# Reshaping a nanobody against an archaeal SCP2 protein

The target was an SCP2 domain-containing protein from a Hadesarchaea archaeon: MPGVESELFLAGMRSFVNVLLSNVEADPQFQEKTRGKDFSLCNVIRVPPSFREKGIEDAYLRLRLSEGKVEAEVATSLPQADVVLEGDWETWKRVISGQEELSNAVVEGKIQVTQGAEKMDFEIISLVANAMMRSTVPLDVFKLIEPS

The starting binder was a 126-residue nanobody: QVQLVESGGGLVQAGGSLRLSCAASGRAFDFLSFGWFRQAPGKEREIVGAIKSNPDDTYYADSVRGRVTISRDYAQNTVYLQMNSLKPEDTAVYYCAAGGFGVVDLDSFESFARYWGQGTQVTVSS

The two are predicted to dock like this:
Amino acid sequence: MPGVESELFLAGMRSFVNVLLSNVEADPQFQEKTRGKDFSLCNVIRVPPSFREKGIEDAYLRLRLSEGKVEAEVATSLPQADVVLEGDWETWKRVISGQEELSNAVVEGKIQVTQGAEKMDFEIISLVANAMMRSTVPLDVFKLIEPS
Amino acid sequence: QVQLVESGGGLVQAGGSLRLSCAASGRAFDFLSFGWFRQAPGKEREIVGAIKSNPDDTYYADSVRGRVTISRDYAQNTVYLQMNSLKPEDTAVYYCAAGGFGVVDLDSFESFARYWGQGTQVTVSS
């Protein structure tokens, strides 16, 4: 059932997650602030109807730190996470590309905290957001999927 | 949408104290970082200090360090600026500003902030 567009979308998401993981692992502030902590964050990317027409489904990007290790994955359904941030594709594109700050998108309700608001670690989430903006996955890969 | 309203300004004698309030409307208060700014006549607006959300770490400009305290009341959705040992050079319009969590770089907070109050006048007489 998955078509070429669905496979491209997931490959793009996995490429982004791999770069993000590399960036957080290389960030000394991230290493310092996460020492001894267990925390997990899932970003939910809600795809528009035009993507669903091509067989593309919502993406679930989870970052988990546990026992001094950082892991990241792309899932096809909501995994367990302490904090869940949800937003549409257009908003996440602006955040990932650095055109919009994640924290401001949350304040404005463009990205919603749908689980674990009381568990939010603002320092960790801000460091992850900074790493996302440094993740250089070309948005051009996704233009092959988007309507012109 | 966040709206910010400052209050508590007025005329005070040199050496006195004054407490400014910044009341925030909207449901996003807990996610906001706040900054206090001031602008004296003929001068550029300058940051006085800032407060993060959770933890409520505070940061102060050198020109006011030791004389001001910023605090936050989550129950009242209000941020305060307590000013002590006031000097005539503290005369200015004081502004409350807010942006999302995590930004506490005093040099960049002004450009990061998305919401501004209209200001409250503080006048310190000699």

The site was largely helical, with the target's hydrophobic V106, V107, M120, F122 and I125 alongside its polar S103 and N104. The nanobody met it with all three binding loops, CDR1 to CDR3. Residues are numbered sequentially along each chain, not by an antibody scheme.

Every structure and binding effect here was computed, not measured. Each candidate was built on, and compared with, the best design so far, called the template.

## 1. D30R+S53A

D30 in CDR1 only grazed target F122, while S53 in CDR2 rested against it. With both swaps applied, predicted binding was greatly enhanced, and this became the template.

R30 reached target A117, A53 kept the F122 contact, and binder G102 gained a backbone hydrogen bond to target S103. Arginine may suit the nearby acidic target E118, and alanine the aromatic ring, but neither was tested alone.

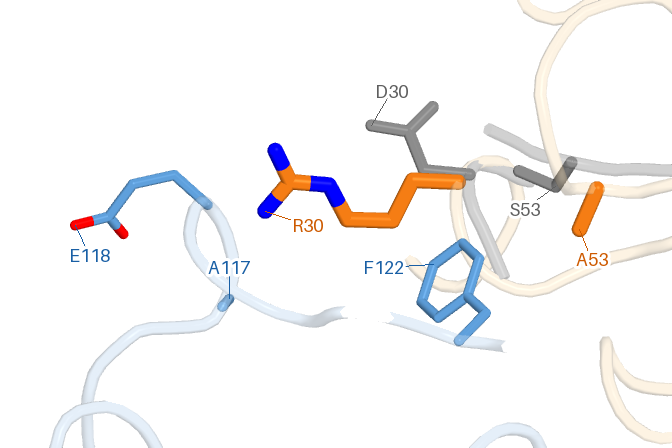
D30R+S53A, with old side chains gray, new ones orange, and target A117, E118 and F122 blue. Each close-up shows one of several predicted models, with close polar atoms joined by dashes; the text follows the consensus of the predictions, so the two can differ.

## 2. G100N+F101I

In CDR3, G100 and F101 made backbone hydrogen bonds to target N104 and S103, respectively, and the ring nestled among target V106, M120, F122 and I125. After these swaps, the binder showed a large loss in predicted affinity.

No reliable binding mode emerged. Isoleucine may have filled the hydrophobic patch less well than a flat ring.

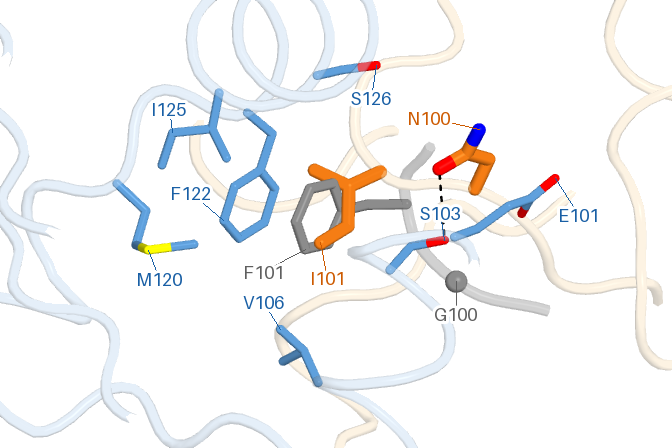
G100N+F101I beside target S103, V106, M120 and F122.

## 3. F31H+G102S+Y115S

F31 in CDR1 touched target V106, V113, M120 and F122. In CDR3, G102 bonded to target S103, while Y115 touched target V107 and hydrogen-bonded to E108. The triple swap sharply decreased computed affinity.

The nanobody could not be placed with confidence, possibly because polar histidine suited the greasy patch poorly or S115 lacked tyrosine's reach.

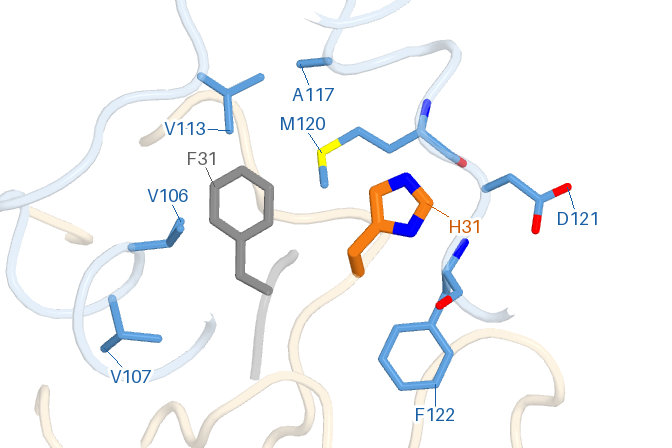
F31H among target V106, V113, M120 and F122.

## 4. F101L+G102A+F112L

F101 and G102 held target S103, and F112, also in CDR3, leaned on target E101. With these swaps applied, modelled binding was reduced.

The nanobody shifted. L101 touched target S103, I125 and S126 but not V106, M120 or F122; A102 made backbone bonds to target E101 and N130; L112 brushed target M133. The new bonds apparently did not repay the lost hydrophobic packing.

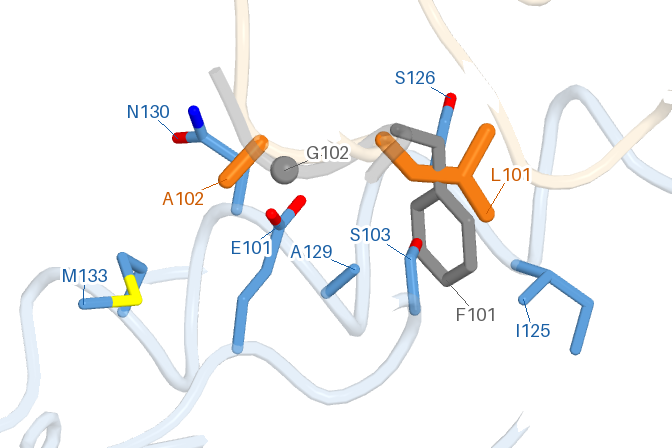
F101L+G102A with target E101, S103, I125 and N130.

## 5. F31G+G100D+F101L

F31 and F101 shared target V106, M120 and F122, while G100 bonded to target N104. After the swaps, predicted affinity fell far below the template's.

No convincing complex formed. Removing both rings while adding a charge probably stripped the interface of its hydrophobic core.

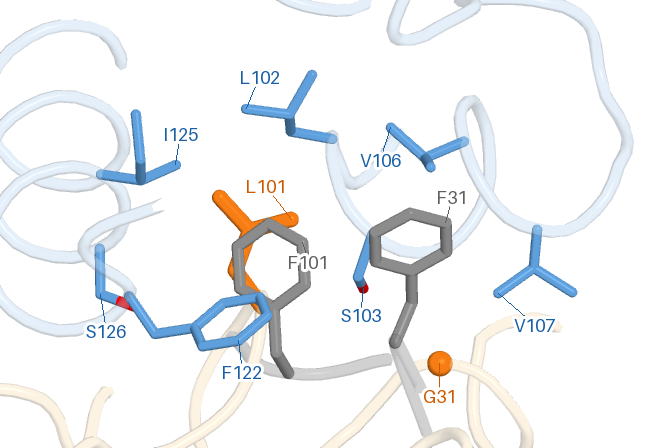
F31G+F101L near target V106, V107 and F122.

## 6. G102D+F112Y

G102 bonded through its backbone to target S103, and F112 lay against target E101. This pair left computed affinity about the same, and the template stayed.

D102 hydrogen-bonded to target S103 but sat near the like-charged E101, and Y112 made no lasting contact. Binder R114 switched its salt bridge from target E108 to E101, and binder G100 and F101 lost their backbone bonds. Gains and losses plausibly cancelled.

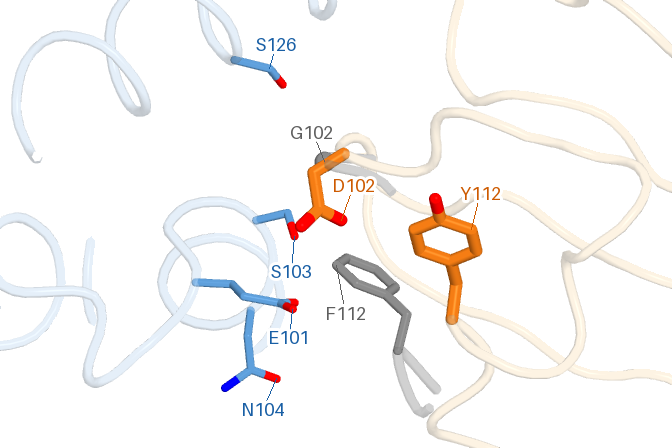
G102D+F112Y with target E101, S103 and N104.

## 7. N54Y+F101M+F112N

N54 in CDR2 touched target F122, F101 covered the hydrophobic patch, and F112 met target E101. With all three swapped, predicted binding was greatly reduced.

There was no dependable pose to interpret, though ring loss at 101 and added bulk at 54 were both plausible causes.

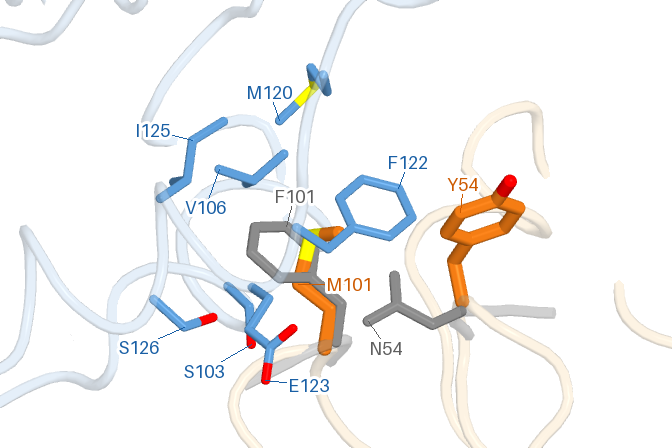
N54Y+F101M beside target V106, M120 and F122.

## 8. R30K+G102P+Y115T

R30 touched target A117, G102 bonded to target S103, and Y115 engaged target V107 and E108. After these swaps, the binder showed a steep drop in modelled affinity.

Its placement was uncertain. Proline restricts the backbone and lacks an amide hydrogen, so it may have distorted CDR3, but the other swaps could also have contributed.

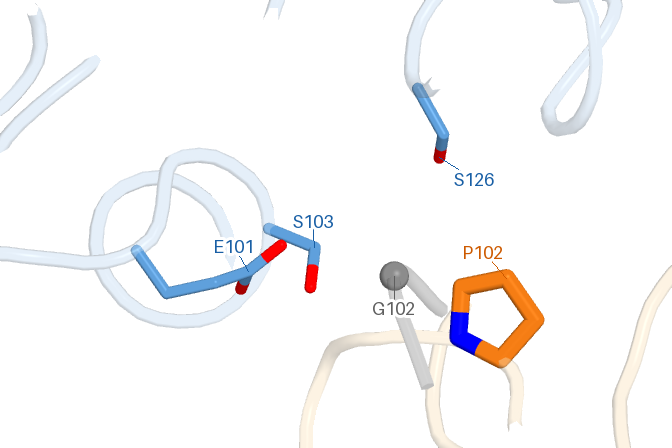
G102P near target E101, S103 and S126.

## 9. P55G+G100P+F101W

P55 in CDR2 had no stable contact, G100 bonded to target N104, and F101 occupied the hydrophobic patch. The combined change increased predicted affinity and was carried forward as the template.

G55 stayed off the target, while P100 lay against target S103, N104 and V107. W101 kept most of phenylalanine's contacts, traded target I125 for L102, and hydrogen-bonded to target S126. Elsewhere, R30 reached target E118 and N54 bonded to the target's M120 backbone, although binder G102, F112 and R114 lost contacts. Broader packing and tryptophan's ring NH may together explain the gain.

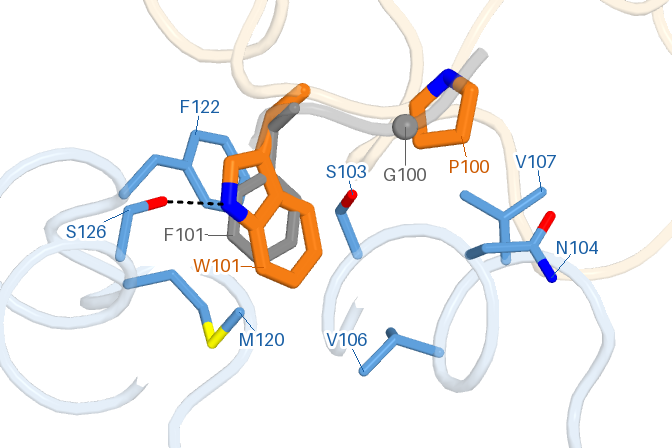
G100P+F101W with target S103, N104, V107 and S126.

## 10. R30V+N54F

R30 lay along target A117 and E118, and N54 engaged target M120 and F122. With this pair applied, computed binding was much weaker.

No trustworthy pose remained. Valine may have lacked reach, or phenylalanine may have crowded target F122.

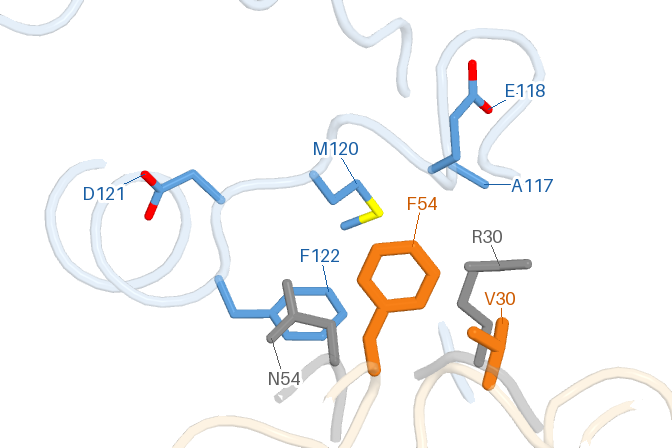
R30V+N54F beside target A117, E118, M120 and F122.

## 11. P100V+W101Y

P100 sat against target S103, N104 and V107, while W101 covered the patch and bonded to target S126. After the swaps, the binder showed a large predicted loss in affinity.

The complex was left undefined. An aromatic ring at 101 was apparently not enough; its shape, or proline's rigidity next door, may have mattered.

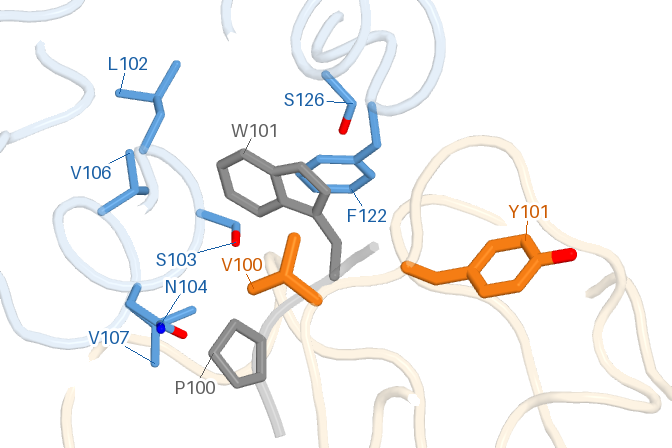
P100V+W101Y among target S103, V106, V107 and S126.

## 12. R30D+N54K+W101F

R30 touched target A117 and E118, N54 bonded to target M120, and W101 to target S126. These swaps, two of them returns to starting residues, strongly decreased modelled affinity.

No clear binding mode survived. Aspartate may have been repelled by target E118, and phenylalanine could not supply tryptophan's side-chain hydrogen bond.

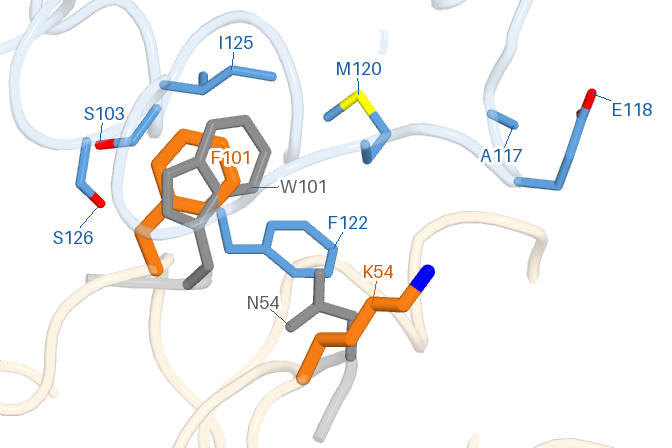
N54K+W101F with target M120, F122 and S126.

## 13. A53F+N54T+Y115E

A53 and N54 both rested on target F122, and Y115 on target V107. With these swaps applied, predicted binding was severely reduced.

The nanobody found no reliable position. Bulk at 53, or a charge facing hydrophobic target V107 near acidic E108, could have been responsible.

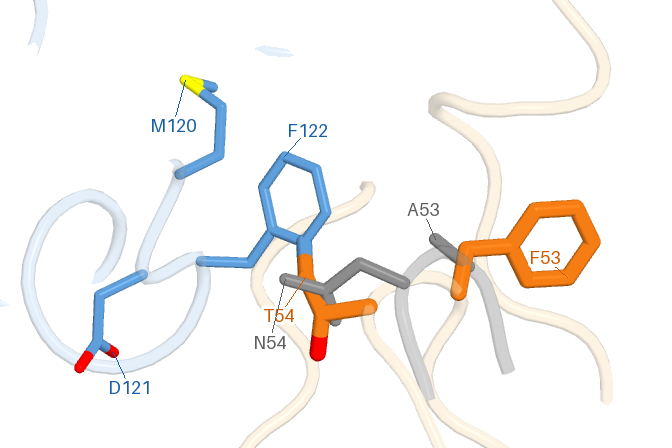
A53F+N54T beside target M120, D121 and F122.

## 14. R30M+P100V

R30 contacted target A117 and E118, and P100 contacted target S103, N104 and V107. After both swaps, computed affinity fell far short of the template's.

M30 lost target E118 and V100 lost target N104. The bonds from N54 to target M120 and from W101 to target S103 also vanished. Proline may have been holding its neighbour in place, though that swap was not isolated.

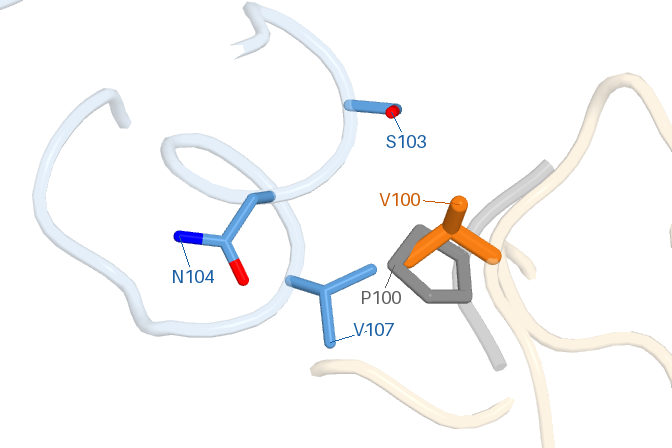
P100V with target S103, N104 and V107.

## 15. R30K+F31M

R30 met target A117 and E118, while F31 spanned target V106, V113, A117, M120 and F122. This CDR1 change greatly decreased predicted affinity.

K30 merely skimmed target F122, M31 kept only target V113 and F122, and binder N54 lost its hydrogen bond. Flexible methionine probably covered the patch less well than the ring.

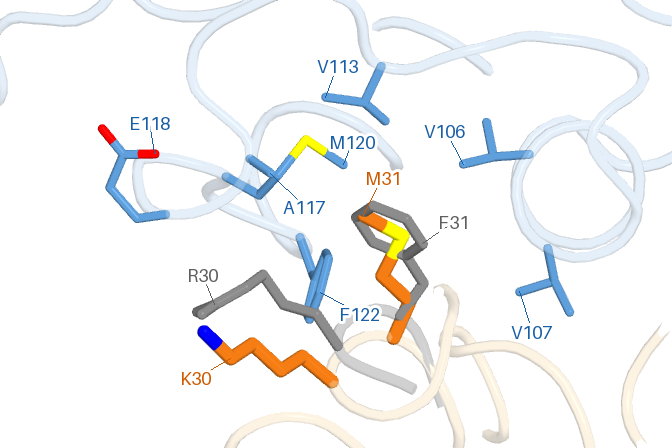
R30K+F31M among target V106, V113, A117 and F122.

## 16. S33D+N54S

S33 in CDR1 had no persistent contact, while N54 touched target F122 and bonded to the target's M120 backbone. With both swaps applied, modelled binding was enhanced, giving a new template.

D33 made no steady contact either, and S54 kept target F122 but gave up the hydrogen bond. The contacts did not explain the gain, but they suggested that this bond was dispensable.

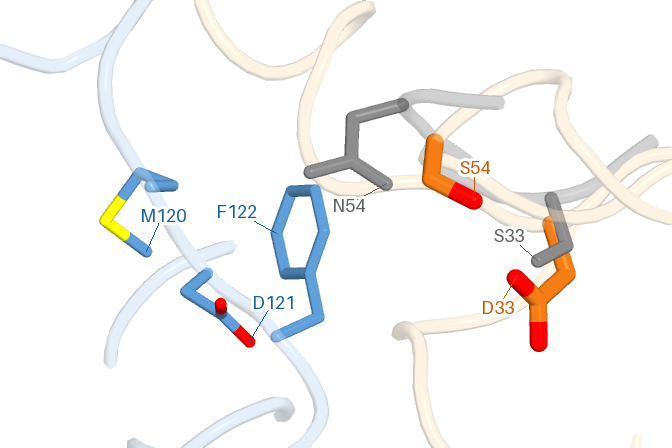
S33D+N54S with target M120, D121 and F122.

## 17. R30Q+R114K

R30 lay on target A117 and E118, and R114 in CDR3 hydrogen-bonded to target N104. After the swaps, predicted affinity was roughly level with that of the template, which was kept.

Q30 only brushed target A117 and F122, while K114 retained the bond and added a salt bridge to target E108. That bridge may have offset the lost packing.

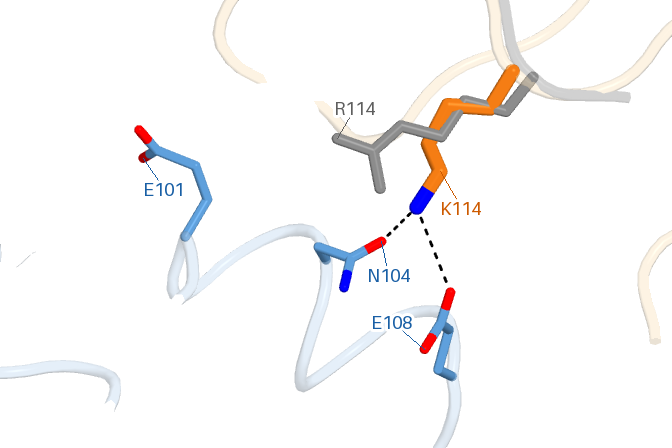
R114K near target E101, N104 and E108.

## 18. F31M+P100S

F31 covered the hydrophobic patch, and P100 rested on target S103, N104 and V107. Swapping both sharply decreased computed affinity.

No credible pose was found. Replacing two rigid rings with flexible residues probably weakened the fit.

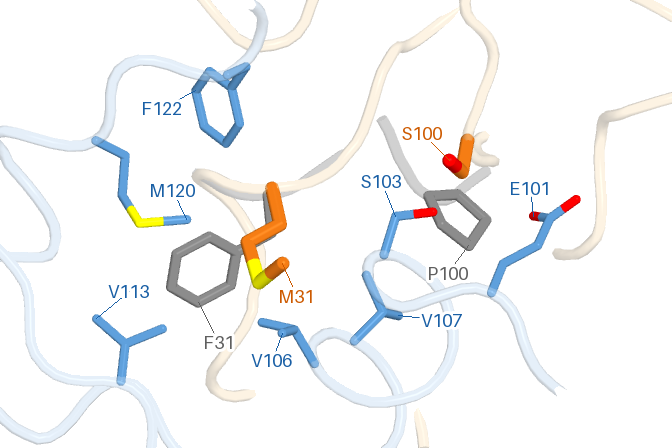
F31M+P100S with target S103, V106, V107 and F122.

## What the predictions favored

Candidate 16 was the best overall, with predicted binding far better than the starting nanobody's. It carried D30R+S33D+S53A+N54S+P55G+G100P+F101W.

Its sequence was: QVQLVESGGGLVQAGGSLRLSCAASGRAFRFLDFGWFRQAPGKEREIVGAIKASGDDTYYADSVRGRVTISRDYAQNTVYLQMNSLKPEDTAVYYCAAGPWGVVDLDSFESFARYWGQGTQVTVSS

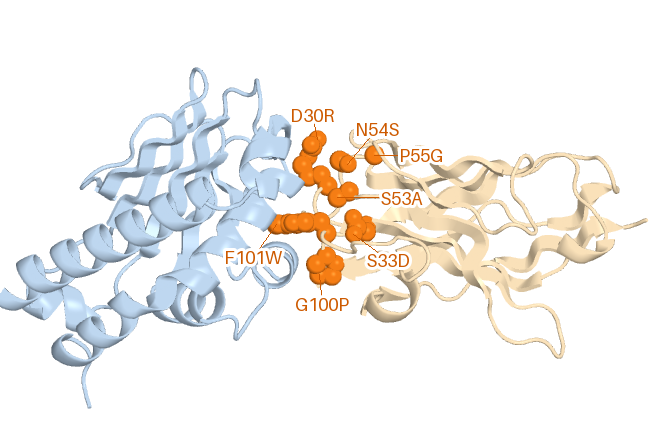
The final complex, with the target pale blue, the binder pale orange and the changed side chains as orange spheres.

The predictions favored two aromatic binder residues, F31 and W101, over target V106, M120 and F122, with W101 also bonding to target S103 and S126. Rigid P100 joined binder A28, L32 and Y115 around target V107. At the edges, they favored a long R30 reaching target A117 and E118, small residues at 53 and 54 against target F122, and a basic hydrogen-bond donor at 114 facing target N104.

They disfavored candidates that removed the ring at 31 or 101, replaced P100, put bulk at 53 or 54, or exchanged Y115 for a smaller polar or acidic residue. Because swaps always came in groups, each of these preferences remains an inference.